Interviewer: The target is the 30S ribosome-binding factor RbfA from a Chloroflexota bacterium: MMARRIQRVEKNLQRIIGQIIDEELNPPGLVSVMDVTCDSGLTQARVAVSVYTKTDDVNPAVDYLAAHVGFIRHELSIRAKMRRTPKIRFILDTSLEDGQSMIDYIADLTDSR

The starting antibody Fv is: VH: QVQLVQSGAEVKKPGSSVKVSCKASGYTFTSRLIHWVRQAPGQGLEWMGWISPYYGVTQYNEKFKGRVTITADKSTSTAYMELSSLRSEDTAVYYCAREEKGHFYWGQGTTVTVSS VL: DIQMTQSPSSLSASVGDRVTITCKASQNIKNDVAWYQQKPGKAPKSLISSASRLQSGVPSRFSGSGSGTDFTLTISSLQPEDFATYFCQQDFFYPFTFGQGTKVEIK

Predicted complex (target, then binder):
């Protein structure tokens, strides 16, 4: 019961935070919100992101997001109609590094570069 | 070569403040978060907070909120940590660390001794 | 705050031994664990992030495993330069917290 309730909040935050980034922010690189995990009190949210950049340096995007947490929390309070928004921590999701091998594999099959 | 070089050891009296510097070289200073971590003698490590040098935004461990101030000077590629209202339990080695992909790259540490 | 409990607090081992150090989190932290090595008078050195991701330049005899609450650092064949204190750290939620350390000593 309580796990399902938290999971619904996590999925909703994932969607809304993704929308905020896409609509209101301009990070250096292509950012996707991969996962949101909240504590049981909904006081903190761990937000995993993937970042694609031409330079392979993804840290500027993560730093940009961390610096805009205040703006993101403000937008979140409005869009999710939350009286209290969780503290947000952005982390880099390393799944893209593993997925790069899959992207390369597909590209080799299609000869589409 | 990436380097973080910290200011020298300090001896302070209770109730005073200390400001430790951390000069970065060998990379673009504004491109990475700088963390501060301390270690009391014979003890484990304690995270104090971080700063984004580009944006000047900080996150603090609430244990130190109100006593710690982390700043950065882009023009000198130097981060600072100031701890006020010092107590004897603040005696520790203070480290700055650059974060990259979940790894810390540490400065050499600055010993701060608080004694009456 | 998330507490990280290491065991053992110290151990004695010989060169060539397999050494295992454990770290237990007070709640599920997925794989958000890093491991550090520290020698006396020196700053810590990063070994592993994300429970199992080896830092560049760290020897392959170091490995990490685990998820959820239970995490392990393994040194497959202990070398003279590996006698040090080892710390785990969680970076799942603020404040970030460290284990109290495991001292690995020569037997």
């Amino acid at each position: 019961m309580m796990a399902r309730r938290i999971q619904r909040v996590e999925k909703n935050l994932q969607r809304i935070i993704g929308q905020i980034i896409d609509e209101e922010l301009n990070p250096p690189g292509l950012v996707s919100v991969m996962d949101v995990t909240c504590d049981s009190g909904l006081t903190q949210a761990r937000v995993a992101v993937s970042v694609y950049t031409k330079t392979d340096d993804v840290n500027p995007a993560v730093d940009y997001l961390a610096a805009h947490v205040g703006f993101i929390r403000h937008e979140l309070s409005i869009r999710a109609k939350m009286r209290r928004t969780p503290k947000i921590r952005f982390i880099l999701d390393t799944s893209l590094e593993d997925g790069q091998s899959m992207i390369d594999y597909i590209a080799d099959l299609t000869d589409s570069r | 070569q990436v380097q973080l070089v910290q200011s020298g050891a300090e001896v302070k009296k209770p109730g005073s403040s200390v400001k430790v510097s951390c000069k970065a070289s060998g990379y673009t200073f504004t491109s990475r978060l700088i963390h501060w971590v301390r270690q009391a003698p014979g003890q484990g490590l304690e995270w104090m907070g971080w700063i984004s040098p580009y944006y000047g935004v900080t996150q603090y461990n609430e244990k130190f909120k109100g006593r710690v101030t982390i700043t950065a000077d882009k023009s000198t590629s130097t981060a600072y940590m100031e701890l006020s209202s010092l107590r004897s339990e603040d005696t520790a080695v203070y480290y700055c660390a650059r974060e990259e992909k979940g790894h810390f790259y540490w400065g050499q540490g600055t010993t701060v001794t608080v004694s009456s | 705050d998330i507490q990280m409990t290491q065991s053992p607090s110290s151990l004695s081992a010989s060169v060539g031994d397999r050494v295992t150090i454990t770290c237990k989190a007070s709640q599920n932290i997925k794989n958000d664990v890093a491991w550090y090595q520290q020698k006396p008078g020196k700053a810590p050195k990063s070994l592993i992030s994300s429970a199992s991701r080896l830092q560049s330049g760290v020897p392959s005899r170091f490995s990490g495993s685990g998820s959820g609450t239970d995490f392990t650092l393994t040194i497959s064949s202990l070398q003279p330069e590996d006698f040090a204190t080892y710390f785990c750290q969680q970076d799942f939620f603020y404040p970030f917290t460290f284990g109290q350390g495991t001292k690995v000593e020569i037997k």

Designer: Every structure and outcome here comes from computation, and none from experimental measurement.

Interviewer: I number each chain sequentially, with H: and L: for the antibody's heavy and light chains and no prefix for the target. What happens with H:Tyr54Trp + L:Asp32Glu, in CDR-H2 and CDR-L1?

Designer: The pair is predicted to be neutral, so the starting design remains the parent sequence. Either ring at H:54 only grazes Asp63, and the longer acid at L:32 keeps the salt bridge to Arg46 while also resting against it. L:Phe92 gains a backbone hydrogen bond to Arg46, but H:Trp50 leaves Ala66, and the salt bridges from L:Arg53 to Glu97 and from L:Asp91 to Arg89 are lost. The gains and losses may roughly cancel.

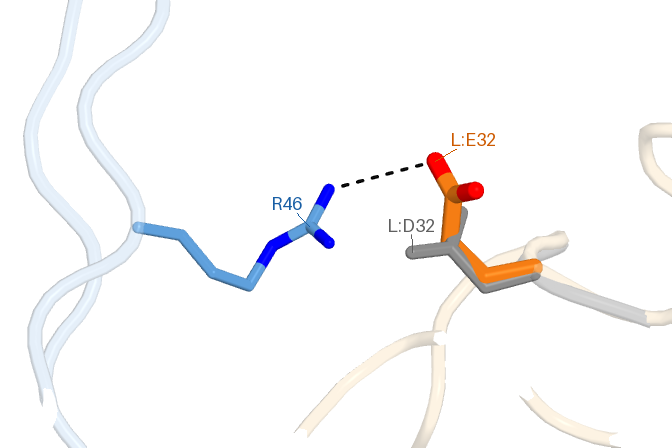
L:Asp32Glu beside Arg46, with the old binder laid onto the new pose, the old side chain in gray, the new one in orange and the target residue in blue. These views use one predicted model apiece and draw its polar contacts as dashes; the text goes by what most predictions agree on, which may be fewer bonds.

Interviewer: How does H:Tyr55Thr + H:Val57Asn fare, with both replacements in CDR-H2?

Designer: The modelled interface deteriorates sharply, and no reliable pose emerges. In the parent sequence, H:Tyr55 lies across Asp63, Tyr64, Ala67 and His68 on a target helix, while H:Val57 also covers Ala67. Threonine cannot span that surface, and asparagine puts a polar amide beside a methyl group. Lost packing is a plausible cause, though the two effects cannot be separated.

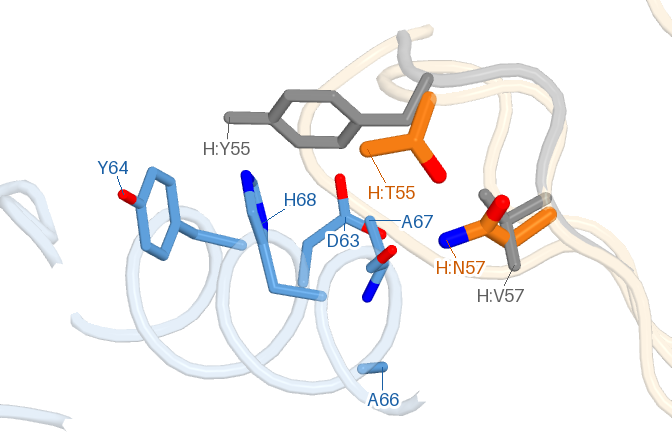
H:Tyr55Thr + H:Val57Asn laid onto the earlier pose, with Asp63, Tyr64, Ala66, Ala67 and His68.

Interviewer: And L:Phe93Leu in CDR-L3?

Designer: It is predicted to be strongly deleterious. The phenylalanine contacts Cys38, Asp39, Gln44 and Arg46, whereas the leucine variant cannot be placed with confidence. Leucine is still hydrophobic, so this patch appears to need the breadth of a flat aromatic ring.

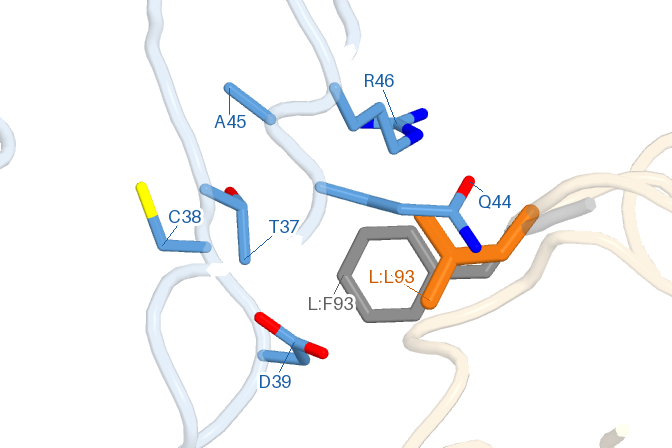
L:Phe93Leu with Thr37, Cys38, Asp39, Gln44, Ala45 and Arg46.

Interviewer: What does H:Glu99Ser do in CDR-H3?

Designer: The modelled interface improves, and this variant becomes the parent sequence. Neither residue makes a lasting contact with the target, so the contacts do not explain why exchanging an acid for a small neutral side chain helps.

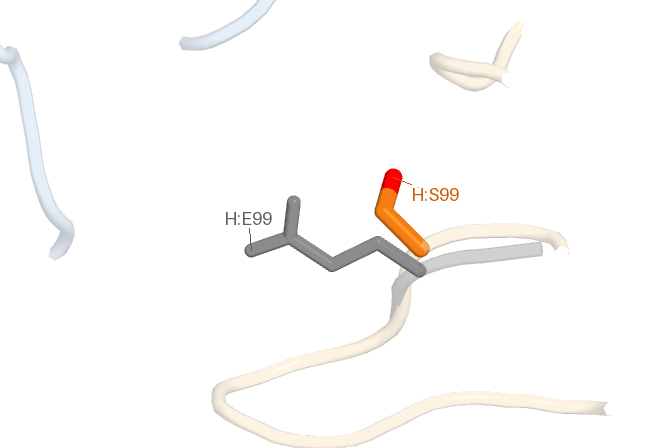
H:Glu99Ser, with no target residue near enough to be drawn.

Interviewer: What about H:Leu33Glu in CDR-H1?

Designer: That is computed to be unfavorable. Leucine rests against Asp63, while glutamate holds no steady contact, possibly because the two acids repel. The pose shifts: L:Phe92 gains a backbone hydrogen bond to Arg89, but H:Trp50 comes off Ala66, and L:Asp91 loses its packing and salt bridge with Arg89.

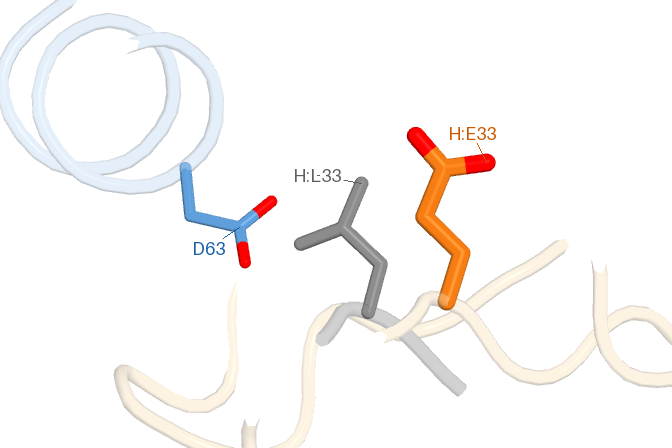
H:Leu33Glu beside Asp63.

Interviewer: Back in CDR-L3, how does L:Phe92Arg compare?

Designer: The modelled interaction gets much weaker, leaving no dependable pose. L:Phe92 sits against Thr37 and Arg46. An aromatic ring can lie favorably along an arginine, whereas this replacement removes the ring and brings a positive charge toward Arg46. Both changes may contribute.

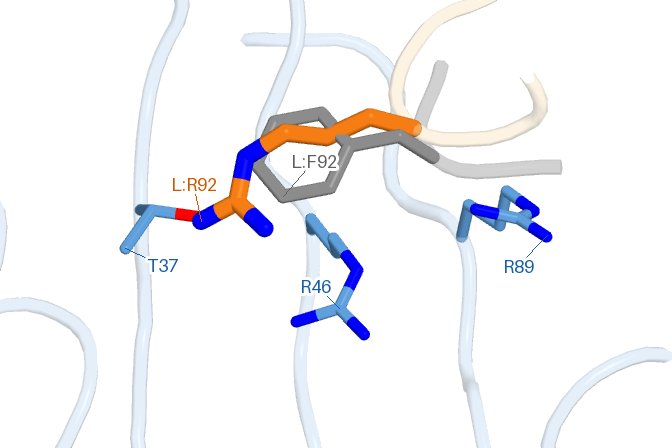
L:Phe92Arg with Thr37, Arg46 and Arg89.

Interviewer: And L:Phe92Trp at the same position?

Designer: It is computed to be highly unfavorable. Tryptophan still covers Thr37 and Arg46 and adds backbone hydrogen bonds to Arg46 and Arg89, but the antibody shifts. H:Tyr55 trades contact with His68 for Asp63, H:Trp50 loses Ala66, and the salt bridge from L:Lys30 to Asp35 breaks. The larger ring seems to fit only at the expense of the wider interface.

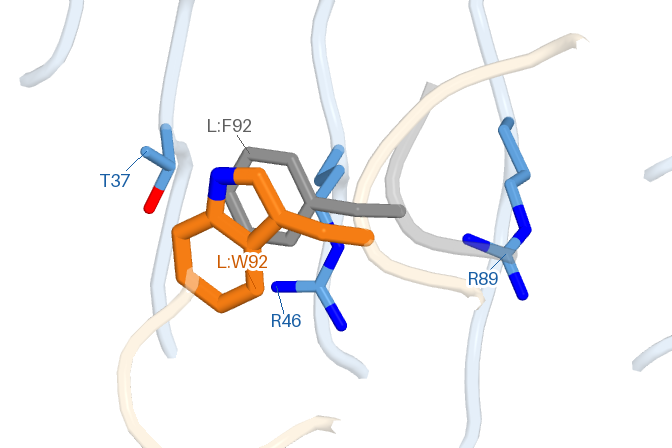
L:Phe92Trp alongside Thr37, Arg46 and Arg89.

Interviewer: Further along that loop, what comes of L:Phe96Met?

Designer: This replacement is predicted to be beneficial and joins H:Glu99Ser in the parent sequence. Methionine lies against Arg89, as phenylalanine does. Around it, L:Tyr94 gains a hydrogen bond to Arg89, while L:Asp91 stops packing against that residue. A flexible nonpolar chain may let the arginine settle more comfortably among its partners.

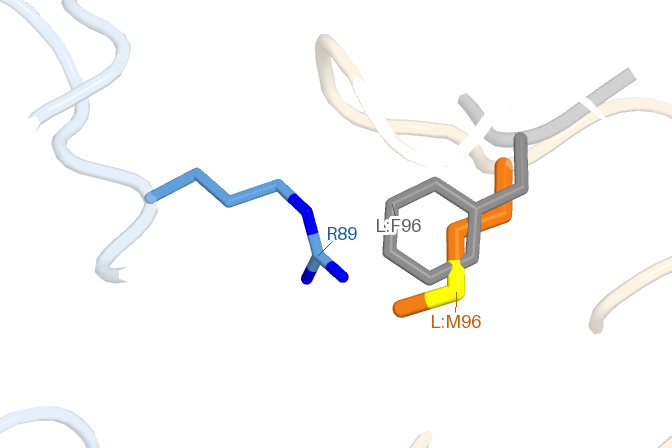
L:Phe96Met beside Arg89.

Interviewer: What is the prediction for H:Ser52Asp in CDR-H2?

Designer: The modelled interface deteriorates severely, with no trustworthy placement. The serine only brushes Ala67 in the parent sequence, but it hydrogen-bonds to Asp63 in the starting design. Aspartate would probably crowd a negative charge against that acid. A residue with little contact can still be hard to replace.

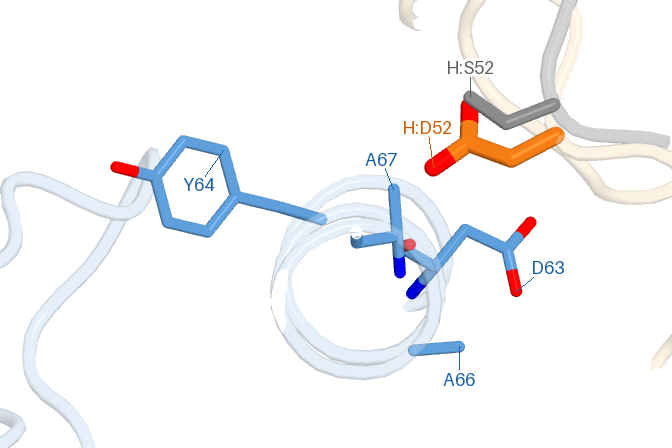
H:Ser52Asp laid onto the earlier pose, with Asp63, Tyr64, Ala66 and Ala67.

Interviewer: How about H:Lys101Glu in CDR-H3?

Designer: The modelled interaction gets stronger, and the replacement is carried forward. Lysine makes a salt bridge with Glu97 and a backbone hydrogen bond to Asn59. Glutamate keeps the backbone bond and settles against Val58 and Leu92, although it now has a like charge nearby in Glu97. H:Arg32 also gains contact with Pro60 and a salt bridge to Asp63. Together, these additions apparently outweigh the lost charge pair.

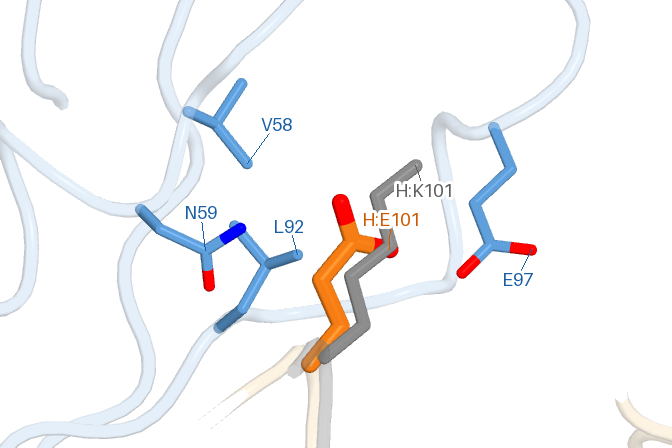
H:Lys101Glu with Val58, Asn59, Leu92 and Glu97.

Interviewer: What happens with H:Ser31Leu + L:Asp32Met, in the first CDR of each chain?

Designer: The combination is predicted to be strongly deleterious, and its pose is uncertain. H:Ser31 sits against Pro60, where leucine may be too bulky. L:Asp32 both contacts Arg46 and forms a salt bridge with it, which methionine cannot make. Either replacement, or both, could be responsible.

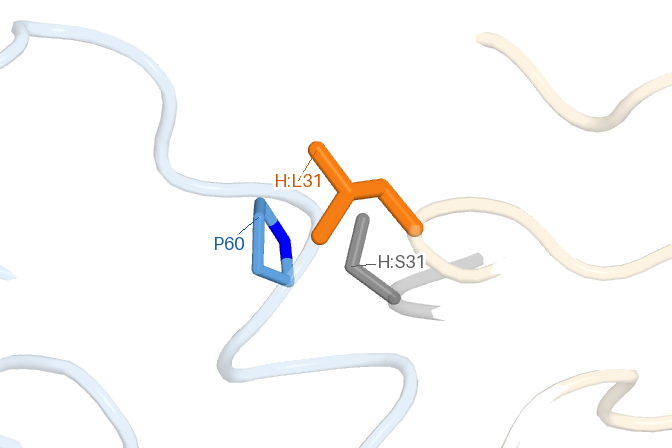
H:Ser31Leu beside Pro60.

Interviewer: And L:Phe93Tyr in CDR-L3?

Designer: The modelled interface is essentially unchanged in quality, so the parent sequence keeps phenylalanine. Tyrosine preserves the packing against Gln44, Ala45 and Arg46, and exchanges that against Cys38 and Asp39 for a hydrogen bond to the Asp39 backbone. Taken with the leucine variant, this suggests that the ring matters and the hydroxyl is optional.

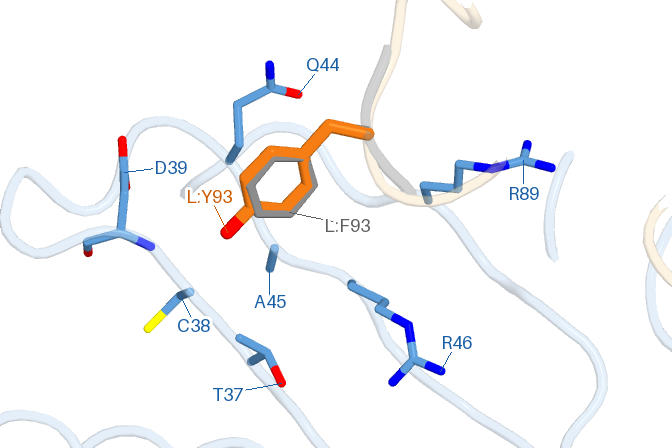
L:Phe93Tyr with Thr37, Cys38, Asp39, Gln44, Ala45, Arg46 and Arg89.

Interviewer: How does its neighbor respond to L:Phe92Asn?

Designer: The modelled interaction becomes far weaker, and no convincing pose remains. A small polar amide is unlikely to replace the ring's coverage of Thr37 and Arg46. With arginine and tryptophan also disfavored, the position seems to need both the size and the nonpolar face of phenylalanine.

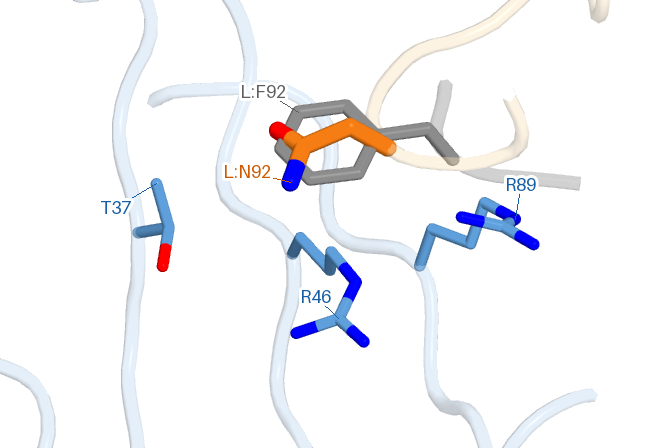
L:Phe92Asn near Thr37, Arg46 and Arg89.

Interviewer: What does L:Asp32Lys do in CDR-L1?

Designer: It is computed to be very unfavorable, and the complex has no well-defined pose. The acid that pairs with Arg46 becomes a positive side chain, presumably turning attraction into repulsion. That fits the earlier double variants, where the one keeping an acid here is tolerated and the one removing it is not.

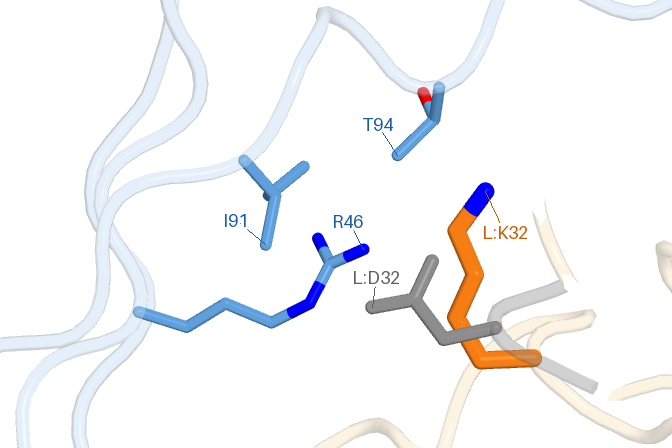
L:Asp32Lys with Arg46, Ile91 and Thr94.

Interviewer: What about H:Ser99Glu + L:Asp91Ser, in CDR-H3 and CDR-L3?

Designer: The modelled interface improves, and this becomes the parent sequence, with the original glutamate back at H:99. Serine there grazes Asn59 and Asp63, while glutamate grazes Asn59 and Arg89. L:Ser91 gives up the salt bridge to Arg89 but keeps the backbone hydrogen bond.

Along the helix, H:Leu33 gains contact with Ala66, H:Ser52 hydrogen-bonds to Asp63, and H:Tyr55 settles against Asp63. In exchange, H:Arg32 loses Pro60 and its salt bridge to Asp63, and H:Leu33 loses a backbone hydrogen bond to Asp63. Since removing H:Glu99 helps while L:Asp91 is present, one acid near Arg89 may suit better than two. However, no variant isolates L:Asp91Ser, so the credit belongs to the pair.

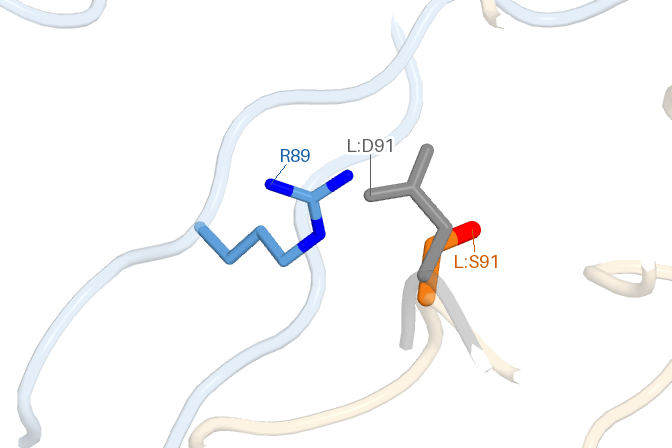
L:Asp91Ser beside Arg89.

Interviewer: How does L:Tyr94Trp fare in CDR-L3?

Designer: It is predicted to be highly deleterious. Tryptophan retains the backbone hydrogen bond to Gln44 and the contact with Arg89, and also reaches Lys87 and Ile88. H:Glu99 gains a salt bridge to Arg89. Yet H:Ser31, H:Leu33 and H:Trp50 lose their packing against Pro60, Asp63 and Ala66, respectively. As at L:92, extra bulk on the strands appears to cost the heavy chain its fit on the helix.

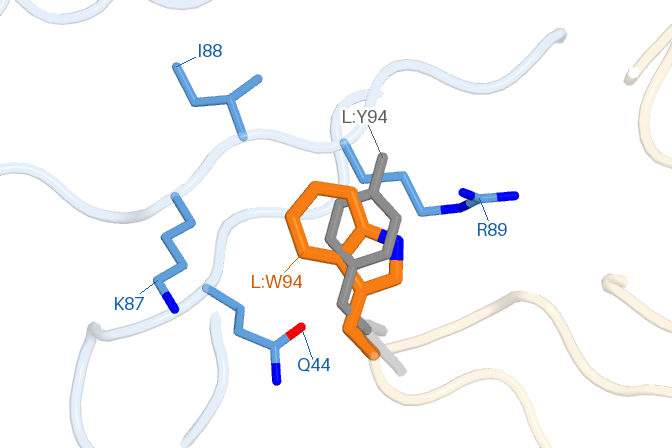
L:Tyr94Trp with Gln44, Lys87, Ile88 and Arg89.

Interviewer: And H:Ser52Arg in CDR-H2?

Designer: The modelled interaction gets much weaker. The hydrogen bond to Asp63 becomes a salt bridge, but the pose moves. H:Tyr54 gains contact with Asp63, H:Val57 reaches Ala66, and L:Phe92 forms a backbone hydrogen bond to Arg46. Meanwhile, H:Ser31 leaves Pro60, and H:Arg32 loses both Asn59 and its salt bridge to Asp57. Arginine has a complementary charge but is probably too long for this spot.

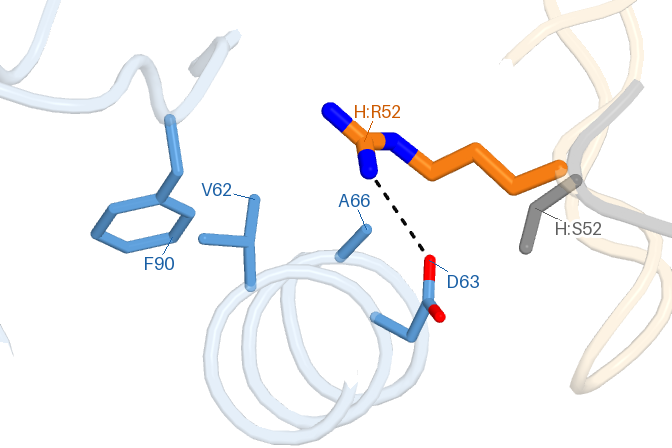
H:Ser52Arg with Val62, Asp63, Ala66 and Phe90, the old binder laid onto the new pose.

Interviewer: Which design comes out best overall?

Designer: The one carrying H:Lys101Glu + L:Asp91Ser + L:Phe96Met, with H:99 returned to its starting glutamate. Its interface is confidently modelled and is predicted to be far better than that of the starting design.

Its sequence is: VH: QVQLVQSGAEVKKPGSSVKVSCKASGYTFTSRLIHWVRQAPGQGLEWMGWISPYYGVTQYNEKFKGRVTITADKSTSTAYMELSSLRSEDTAVYYCAREEEGHFYWGQGTTVTVSS VL: DIQMTQSPSSLSASVGDRVTITCKASQNIKNDVAWYQQKPGKAPKSLISSASRLQSGVPSRFSGSGSGTDFTLTISSLQPEDFATYFCQQSFFYPMTFGQGTKVEIK

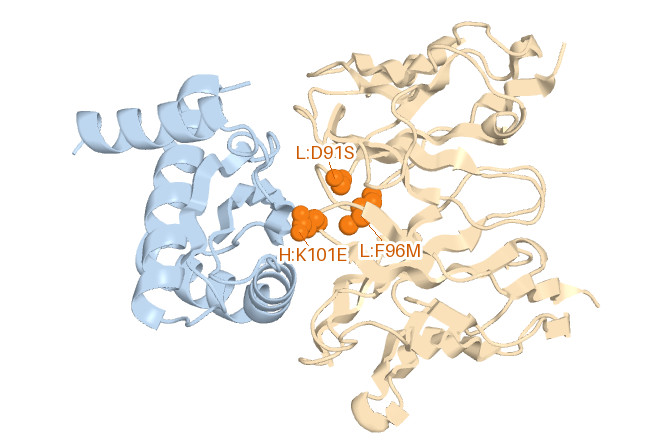
The whole final complex, with the target in pale blue, the binder in pale orange and the side chains that differ from the start as orange spheres.

Interviewer: What does this target want from a binder?

Designer: The predictions favor a binder that fits two surfaces at once. On the strands around Arg46 and Arg89, they favor phenylalanine at L:92, phenylalanine or tyrosine at L:93, tyrosine at L:94 and flexible methionine at L:96. An acid at L:32 pairs with Arg46, while serine at L:91, alongside H:Glu99, suffices for the backbone bond to Arg89. L:Lys30 and L:Arg53 add salt bridges to Asp35 and Glu97, though no variant tests them.

On the helical side, they favor small serine at H:52 and nonpolar leucine at H:33 next to Asp63, with H:Trp50, H:Tyr55 and H:Val57 covering the surface around Ala66 and Ala67. H:Ser31 meets Pro60, H:Arg32 pairs with Asp57, and glutamate is preferred to lysine at H:101, against Val58 and Leu92.

They disfavor removing the rings at L:92 and L:93, tryptophan at L:92 or L:94, new positive charges beside Arg46, and new acids beside Asp63. They also disfavor gaining a local hydrogen bond or salt bridge with a side chain so large that it unseats the rest of the interface.